# Reading a Two-Helix Binder on Dihydroneopterin Aldolase

What does a binder meet when it settles on this enzyme? It meets a mixed surface: strands offering aromatic rings and polar side chains, a helix with a positive charge and a greasy patch, and loops that supply further hydrogen-bonding partners. The target is 7,8-dihydroneopterin aldolase from Bacteroidota, an enzyme of folate synthesis.

Target sequence: MSRNPEQYPLVELRGMQFFAYHGCYEQERKVGNRFLVELKMRAEESQALVSDDISDALNYAQAYQVVAREMAVPSHLLEHVANRILTGLFASFPQLHWASITIEKLNPPLGGNVYSSAVTLERERGEGAE

Starting binder, a 74-residue minibinder: SKEERREQARQQLKQIIEFDEQFKKDLEKAVEEMKAEGKDPKEVAKFYEEYRKFIEKQKLDGLREFFERVAKNQ

Backbone model:
């Protein structure tokens, strides 16, 4: 019996920094930028809570590698990158019920002094299964 | 542990340096491409100066973030 997703443990990878070439402007794709990524996940880990067995737990290193892989492939829109990351995470982790990814572009080329522009995308397992 | 935090700090500083080096390499390449395309020298100079300042700001922001994190860990 599945529980309310908010009752699953929240697992986070915070402050992941990447140098990448995402952007709509040609110059952004030639001279890269710094990006900050935050990943939040809720997964059914009831066996890991009892067994203390790494094989029963969400593999943080594997989750990081999914993020890194997709961040290395340039896209015009951060929403597209976020979507690829979520798709990869749900394909990699059958126990994953929910995830939220935030991608921040630092010092975005907006003509003003803006610290970052960011996209947050979240997904529950089963969304878009149609 | 204190040793783990020291290693994390070393890696953060290394990343700041590596990103700065990558930015500069990319800028040099972009300038050479503009010259090869026959762009107006004034346009190339403007692009270079704008991105040089952008790169410098990114490095200073990274260093500020680093020192703020170190201060919190003290």
């Amino acid at each position: 019996m599945s529980r309310n997703p908010e009752q699953y443990p929240l697992v986070e990878l915070r402050g992941m920094q990447f140098f990448a070439y995402h952007g709509c402007y040609e110059q952004e794709r030639k001279v890269g930028n710094r990006f900050l990524v935050e990943l939040k996940m809720r997964a059914e880990e009831s066996q890991a809570l009892v067994s203390d067995d790494i094989s029963d737990a969400l593999n943080y290193a594997q989750a990081y590698q999914v993020v890194a892989r997709e961040m290395a492939v340039p896209s015009h829109l951060l929403e597209h990158v976020a979507n690829r990351i979520l798709t990869g995470l749900f394909a990699s982790f059958p126990q994953l019920h929910w995830a939220s990814i935030t991608i921040e572009k630092l010092n975005p080329p907006l003509g003003g002094n803006v610290y970052s522009s960011a996209v947050t995308l979240e997904r529950e397992r089963g969304e878009g299964a149609e | 542990s204190k040793e783990e935090r020291r290693e994390q700090a070393r890696q953060q500083l290394k990343q700041i340096i590596e990103f700065d080096e990558q930015f500069k390499k990319d800028l040099e390449k972009a300038v050479e491409e503009m010259k090869a395309e026959g762009k107006d020298p004034k346009e190339v100079a403007k692009f270079y100066e704008e991105y040089r300042k952008f790169i410098e700001k990114q490095k200073l922001d990274g260093l500020r973030e680093f020192f703020e994190r170190v201060a919190k860990n003290q």

Two binder helices cover the site. Helix 1 lies over the target's Gln17, Phe18 and Phe19, then runs past Tyr21 towards Lys30 and Val31. Helix 2 reaches from Gln27 across to Asn33, Arg34, Leu106, Asn107 and Tyr115.

Every structure and every verdict here comes from computation; no experiment stands behind any of it. All swaps are in the binder, and each trial is compared with the working design, the best so far.

## 1. F47H and Y51I

Is the variant with F47H and Y51I a stronger binder than the working design? Both positions are on helix 2, where Phe47 rests on the target's Gln27 and Tyr51 covers Gln27 and Val31.

No, it is predicted to be far weaker, and the working design stands. The model finds no placement it can trust, so there are no new contacts to read. Perhaps losing two aromatic side chains together strips too much cover from this end of the site.

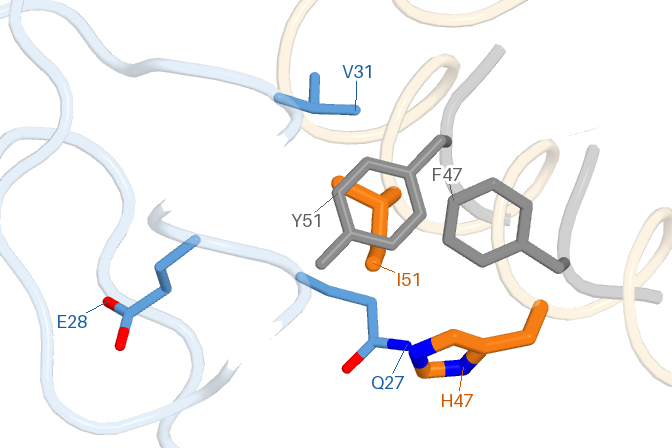
Y51I and F47H near the target's Gln27, Glu28 and Val31, with the variant laid onto the earlier design's pose; the old side chains are gray, the new ones orange and the target's residues blue. In every panel, a dashed line is a polar contact in that particular model; the description keeps to bonds found in a majority of the models.

## 2. Q22F and F54I

Say whether Q22F with F54I raises binding. On helix 1, Gln22 touches the target's Phe19 and hydrogen-bonds to Tyr21. On helix 2, Phe54 only grazes Gly32, Asn33 and Asn107.

It doesn't; predicted binding drops sharply, and neither swap is kept. No reliable pose emerges. One plausible factor is that phenylalanine cannot replace glutamine's side-chain hydrogen bond to Tyr21, though F54I may share the blame.

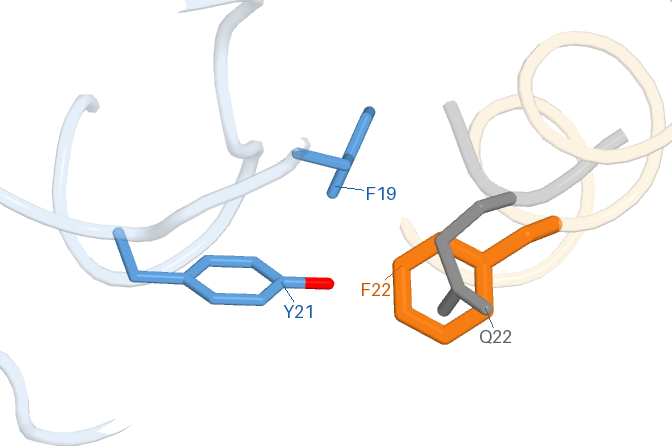
Q22F beside the target's Phe19 and Tyr21, with the variant laid onto the earlier design's pose.

## 3. F19V and D26L

Do F19V and D26L cost us anything in binding to the target? Both belong to helix 1. Phe19 lies against the target's Gln17, Phe18, Phe19 and Arg34; Asp26 hydrogen-bonds to Tyr21 and touches Val31.

Yes, a great deal of binding is predicted to be lost, and the working design is unchanged. Again the model commits to no pose. Valine is much smaller than phenylalanine, and leucine cannot hydrogen-bond through its side chain, so either swap could plausibly hurt.

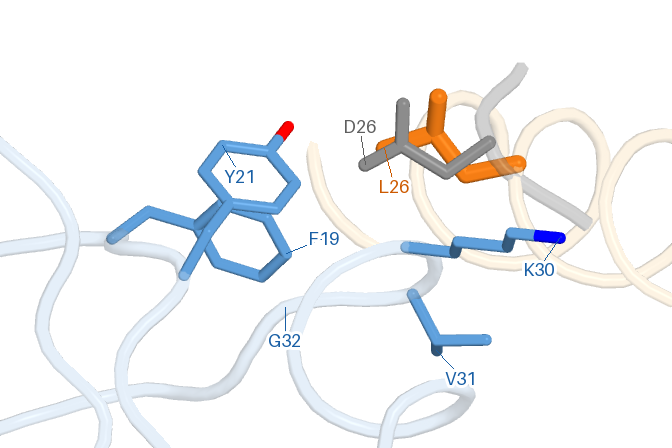
D26L with the target's Phe19, Tyr21, Lys30, Val31 and Gly32.

## 4. F23Y, D26I and E65D

Could you kindly advise me whether F23Y, D26I and E65D together weaken or strengthen the grip of this binder on the target? Phe23, on helix 1, nestles among the target's Phe19, Gly32, Asn33 and Arg34. Asp26 bonds to Tyr21. Glu65, near the end of helix 2, forms a salt bridge with Arg34 and a hydrogen bond to Tyr115.

They weaken it, by a wide margin in the prediction, and all three are dropped. With no dependable pose, the damage cannot be divided among them. Isoleucine's inability to hydrogen-bond through its side chain is one likely contributor.

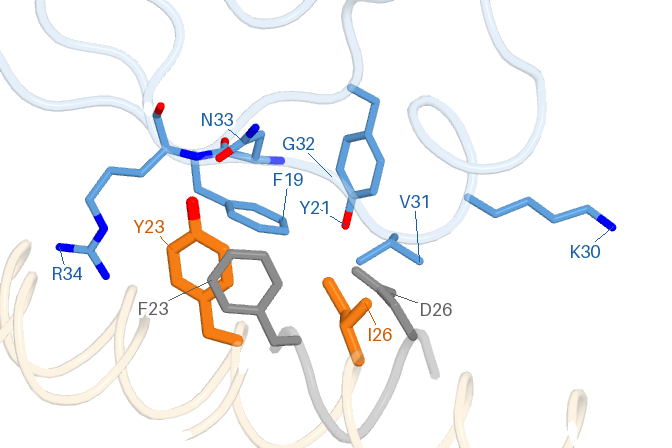
F23Y and D26I with the target's Phe19, Tyr21, Lys30, Val31, Gly32, Asn33 and Arg34.

## 5. L27Q and E37D

If L27Q and E37D went into the binder, would the complex with the target be more or less stable? These helix 1 residues are marginal: Leu27 brushes the target's Val31, and Glu37 comes only just within reach of Lys30.

Much less stable, the model expects, so the working design carries on. No trustworthy pose appears. Such slight contacts do not explain so large a fall.

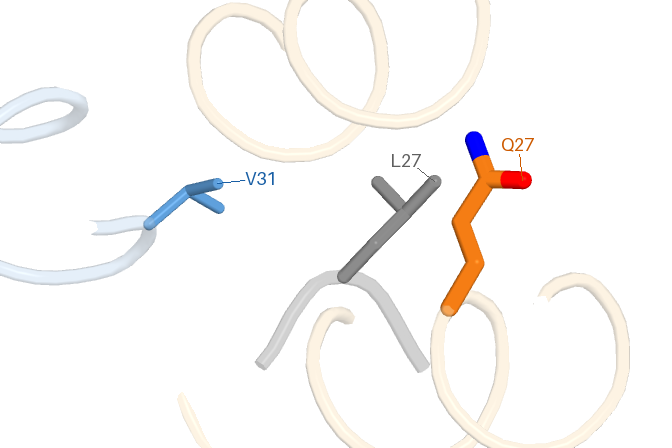
L27Q near the target's Val31, with the variant laid onto the earlier design's pose.

## 6. D26A, L27F and G62A

Is the variant with D26A, L27F and G62A a stronger binder than the working design? Asp26 holds the target's Tyr21 by a hydrogen bond and touches Val31. Leu27 skims Val31, while Gly62, on helix 2, skims Arg34.

No, it is predicted to be weaker, and the swaps are set aside. This time the pose is readable. Ala26 still meets Val31 but has no bond to Tyr21, Phe27 finds no lasting partner, and Ala62 remains at the margin. Gln22 loses its own bond to Tyr21 as well. The missing polar contacts probably matter, since alanine's side chain cannot hydrogen-bond.

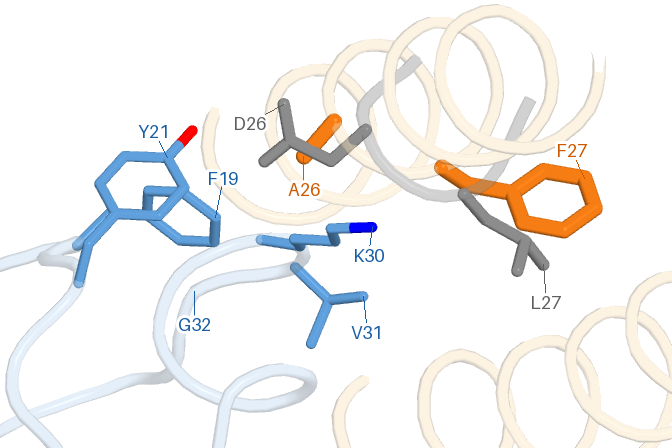
D26A and L27F with the target's Phe19, Tyr21, Lys30, Val31 and Gly32.

## 7. Q15S, F19L and E65K

Say whether Q15S, F19L and E65K raise binding. Gln15 lightly touches the target's Gln17, Phe19 spreads over Gln17, Phe18, Phe19 and Arg34, and Glu65 pairs with Arg34 and Tyr115.

They don't; predicted binding falls steeply, and the working design stays put. The model offers no firm pose. Charge suggests one reason: lysine at 65 would put a positive group where glutamate had been meeting the positive Arg34. F19L may contribute too.

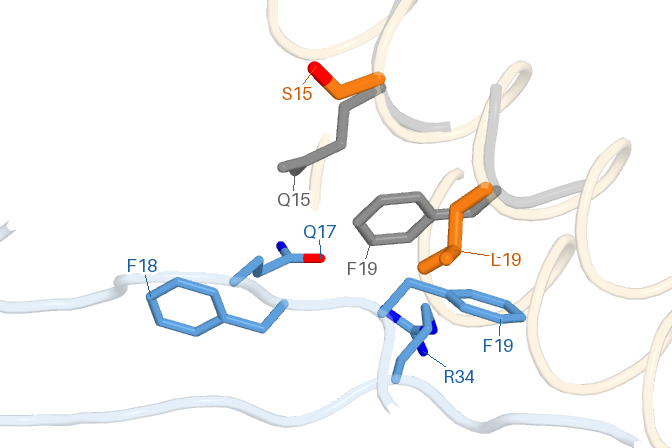
F19L and Q15S beside the target's Gln17, Phe18, Phe19 and Arg34, with the variant laid onto the earlier design's pose.

## 8. F19W, D26N and F54M

Do F19W, D26N and F54M cost us anything in binding to the target? Phe19 covers the target's Gln17, Phe18, Phe19 and Arg34. Asp26 bonds to Tyr21 and touches Val31. Phe54 has only glancing contacts with Gly32, Asn33 and Asn107.

No, the trio is predicted to gain binding, and all three swaps join the working design. Trp19 keeps all four of Phe19's partners. Asn26 keeps the bond to Tyr21 and adds one from its side chain to Val31's backbone. Met54 settles on Asn107. Tryptophan's larger aromatic surface and asparagine's neutral, polar side chain both seem to suit the site, but the trial cannot say which swap helps most.

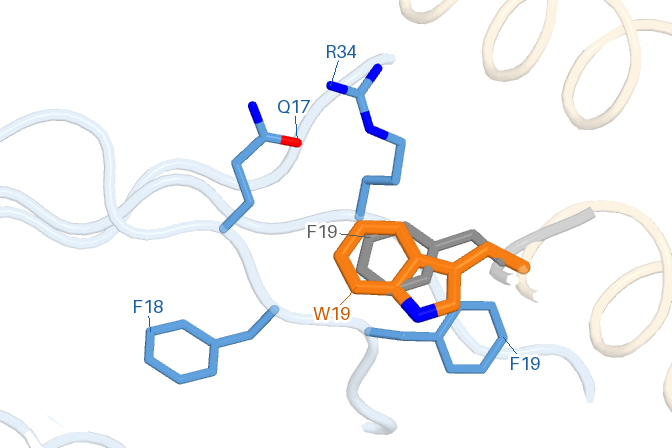
F19W with the target's Gln17, Phe18, Phe19 and Arg34.

## 9. Y51M and M54F

Could you kindly advise me whether Y51M with M54F weakens or strengthens the grip of this binder on the target? In the working design, Tyr51 touches the target's Val31 and Pro109, and Met54 touches Asn107. The second swap restores the starting residue at 54.

The pair strengthens it, according to the prediction, and both are carried forward. Met51 now lies on Gln27 and Val31, Phe54 on Asn33 and Asn107, and Phe23 gains Val31. Methionine's flexible, nonpolar side chain may fit beside Val31 well, though the credit belongs to the pair.

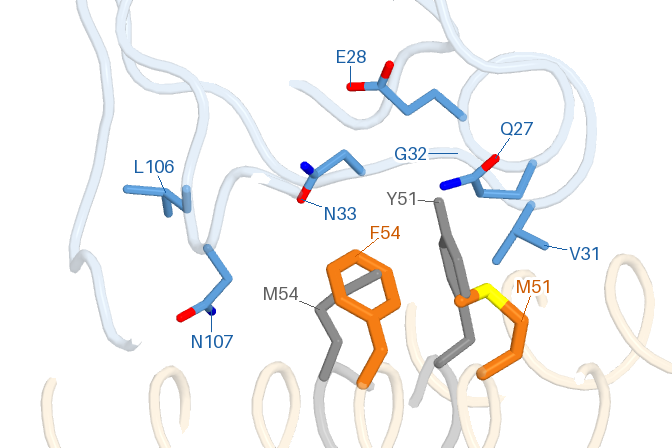
M54F and Y51M with the target's Gln27, Glu28, Val31, Gly32, Asn33, Leu106 and Asn107.

## 10. R52A, F54M and Q58N

If R52A, F54M and Q58N went into the binder, would the complex with the target be more or less stable? Arg52 has no steady contact. Phe54 rests on the target's Asn33 and Asn107. Gln58 is a hub, its side chain hydrogen-bonding to Asn33, Arg34, Asn107 and the backbone of Leu106.

Less stable, by the model's estimate, and the working design holds its place. Met54 keeps both of its neighbors. Asn58 keeps its bonds to Asn33 and Asn107 but loses the one to Leu106, and now reaches Arg34 through its own backbone. Asparagine's shorter side chain probably spans less of this polar patch.

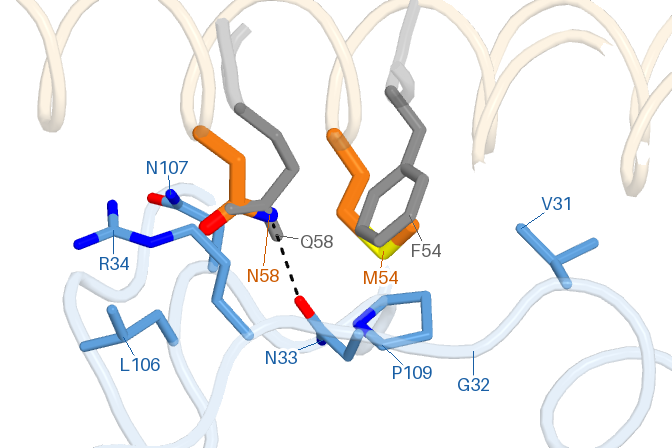
Q58N and F54M with the target's Val31, Gly32, Asn33, Arg34, Leu106, Asn107 and Pro109.

## 11. A45K, F54M and G62A

Is the variant with A45K, F54M and G62A a stronger binder than the working design? Ala45 meets nothing steadily, Phe54 rests on the target's Asn33 and Asn107, and Gly62 only skims Arg34.

No, it is predicted to be weaker, and none of the three is kept. Lys45 also finds no steady partner, and Ala62 changes little. Met54 slips to faint contact with Val31 and Gly32, even as Lys57 gains a hydrogen bond to Asn107. The loss of aromatic cover at 54 is the clearest visible change, though not an isolated one.

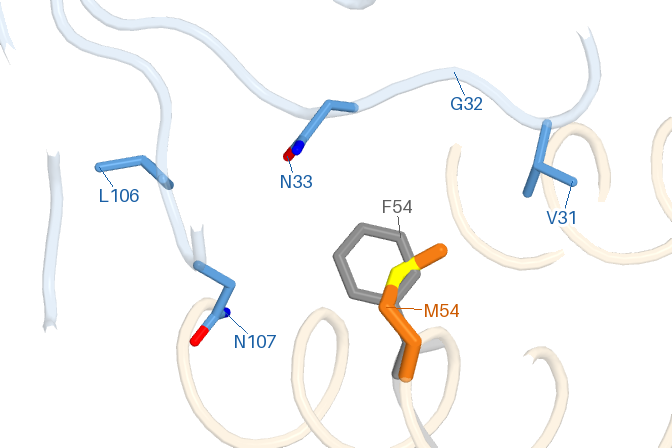
F54M with the target's Val31, Gly32, Asn33, Leu106 and Asn107.

## 12. A30V, Q58N and F66H

Say whether A30V, Q58N and F66H raise binding. Ala30, on helix 1, sits against the target's Lys30. Gln58 holds its network around Asn33, Arg34, Leu106 and Asn107. Phe66 has no steady target contact.

They don't; the predicted loss is large, and the working design remains. No pose is reliable enough to interpret. Asparagine's shorter reach at 58 may contribute, but the contacts cannot separate it from the other two swaps.

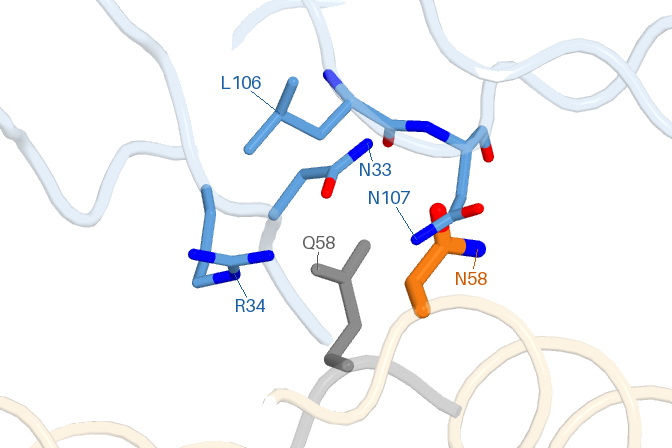
Q58N near the target's Asn33, Arg34, Leu106 and Asn107, with the variant laid onto the earlier design's pose.

## 13. W19T and M51W

Do W19T and M51W cost us anything in binding to the target? Trp19 covers the target's Gln17, Phe18, Phe19 and Arg34, while Met51 lies on Gln27 and Val31.

Yes, some binding is predicted to be lost, and both swaps are left out. Yet Trp51 touches more than Met51 did: Tyr25, Gln27, Glu28, Val31 and Pro109, with a hydrogen bond to Gln27. Thr19, meanwhile, keeps only Phe19 and Arg34. A small, polar threonine probably gives up more at 19 than the tryptophan returns at 51.

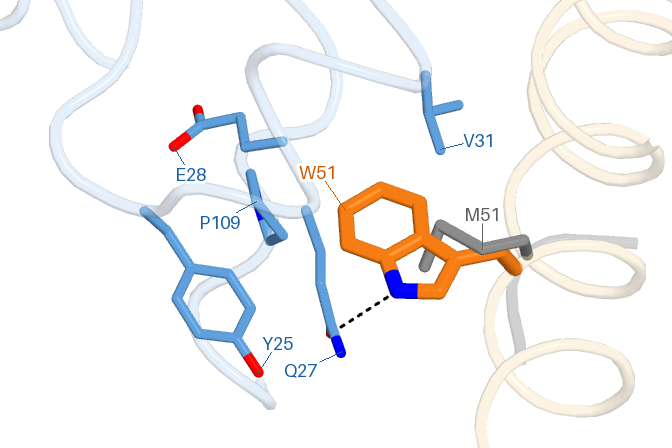
M51W with the target's Tyr25, Gln27, Glu28, Val31 and Pro109.

## 14. F23Q, F54R and Q58D

Could you kindly advise me whether F23Q, F54R and Q58D weaken or strengthen the grip of this binder on the target? Phe23 sits among the target's Phe19, Val31, Gly32, Asn33 and Arg34. Phe54 covers Asn33 and Asn107, and Gln58 anchors the polar patch.

They weaken it, severely in the prediction, and the working design is untouched. Gln23 bonds to Gly32's backbone but no longer meets Asn33 or Arg34. Arg54 gains hydrogen bonds to Asn33 and Asn107, whereas Asp58 keeps only a touch on Asn107. The new polar contacts apparently do not repay the lost aromatic cover and the broken network.

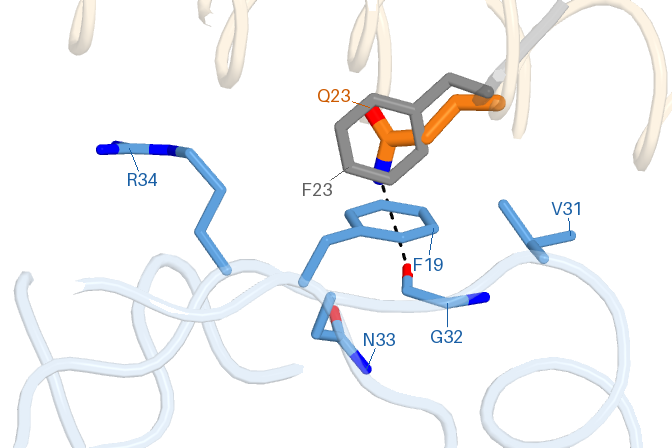
F23Q with the target's Phe19, Val31, Gly32, Asn33 and Arg34.

## 15. F23A, G62A and E65D

If F23A, G62A and E65D went into the binder, would the complex with the target be more or less stable? Phe23 fills the space between the target's Phe19, Val31, Gly32, Asn33 and Arg34. Gly62 skims Arg34, and Glu65 forms a salt bridge with it.

Much less stable, the model predicts, and the swaps go no further. The whole binder shifts. Ala23 scarcely reaches Val31, Asp65 loses the salt bridge, and Trp19 leaves Gln17 and Phe18. Alanine is probably too small to fill phenylalanine's place, and aspartate's shorter side chain may fall short of Arg34.

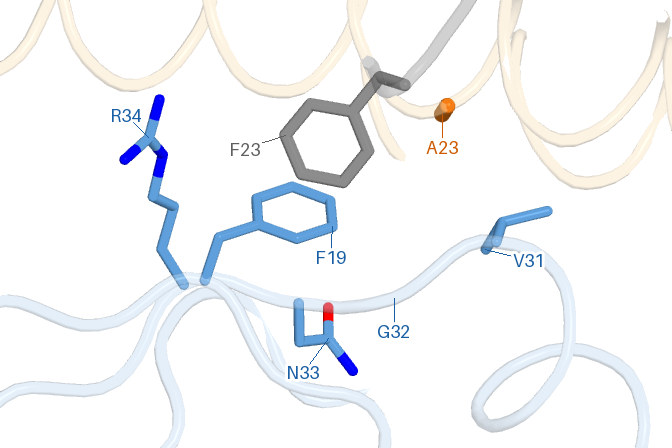
F23A with the target's Phe19, Val31, Gly32, Asn33 and Arg34.

## 16. W19V, Q22M and I55R

Is the variant with W19V, Q22M and I55R a stronger binder than the working design? Trp19 spans the target's Gln17, Phe18, Phe19 and Arg34. Gln22 touches Phe19, and Ile55, on helix 2, touches Val31.

No, it is predicted to be far weaker, and the working design continues. The model reaches no dependable pose. A small valine in place of a broad tryptophan, and a charged arginine facing greasy Val31, are both plausible causes.

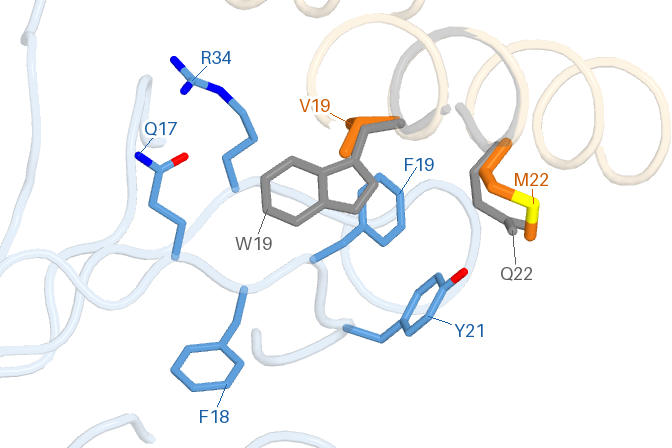
W19V and Q22M near the target's Gln17, Phe18, Phe19, Tyr21 and Arg34, with the variant laid onto the earlier design's pose.

## 17. F23G, F54Q and Q58N

Say whether F23G, F54Q and Q58N raise binding. Phe23 and Phe54 supply aromatic cover, the first from the target's Phe19 to Arg34, the second over Asn33 and Asn107. Gln58 bonds to Asn33, Arg34, Asn107 and Leu106's backbone.

They don't; predicted binding goes down, and the swaps are declined. Gly23 barely meets Phe19 and Val31. Gln54 bonds to Asn33 and Gly32's backbone, while Asn58 keeps its bonds to Asn33 and Asn107 only. With no side chain to offer, glycine probably leaves a gap at 23.

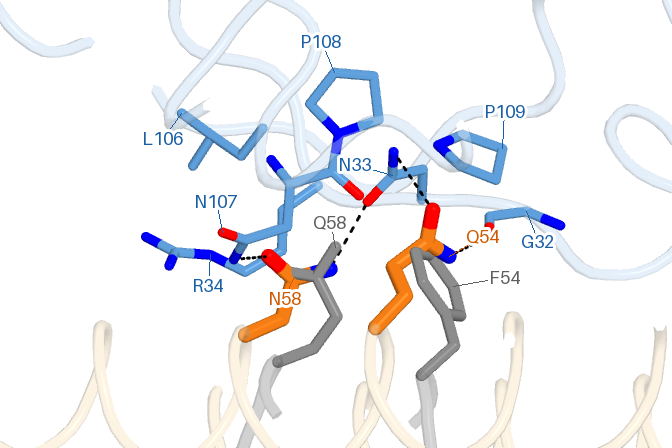
Q58N and F54Q with the target's Gly32, Asn33, Arg34, Leu106, Asn107, Pro108 and Pro109.

## What this target wants from a binder

The best design overall is the one that emerges from trial 9. It differs from the start by F19W, D26N and Y51M, and is predicted to bind far better.

Final binder: SKEERREQARQQLKQIIEWDEQFKKNLEKAVEEMKAEGKDPKEVAKFYEEMRKFIEKQKLDGLREFFERVAKNQ

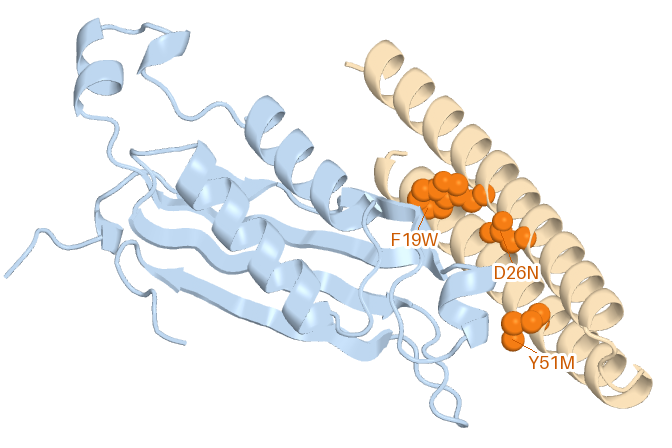
The whole final complex, with the target in pale blue, the binder in pale orange and the side chains that differ from the start as orange spheres.

So what do the predictions favor? At 19, a broad aromatic, with tryptophan the best seen, over the target's Phe18, Phe19 and Arg34; valine, leucine and threonine all appear in weaker variants. At 23, phenylalanine: every replacement tried there accompanies a loss. At 26, a side chain that can hydrogen-bond to Tyr21, with asparagine in the best design and leucine, isoleucine and alanine best avoided.

On helix 2, they favor methionine at 51 against Gln27 and Val31, and phenylalanine at 54, although methionine at 54 also appears in one improved design. At 58, glutamine's reach serves the polar patch better than asparagine or aspartate seems to. At 65, glutamate suits Arg34, while aspartate and lysine appear only in weaker variants.

Most of these lessons come from swaps made together, so they are leanings, not proofs. The broad pattern is aromatic cover over the strands, nonpolar contact at Val31, and well-matched polar groups around Tyr21, Asn33, Arg34 and Asn107. Extra contacts alone are no guarantee of a better prediction.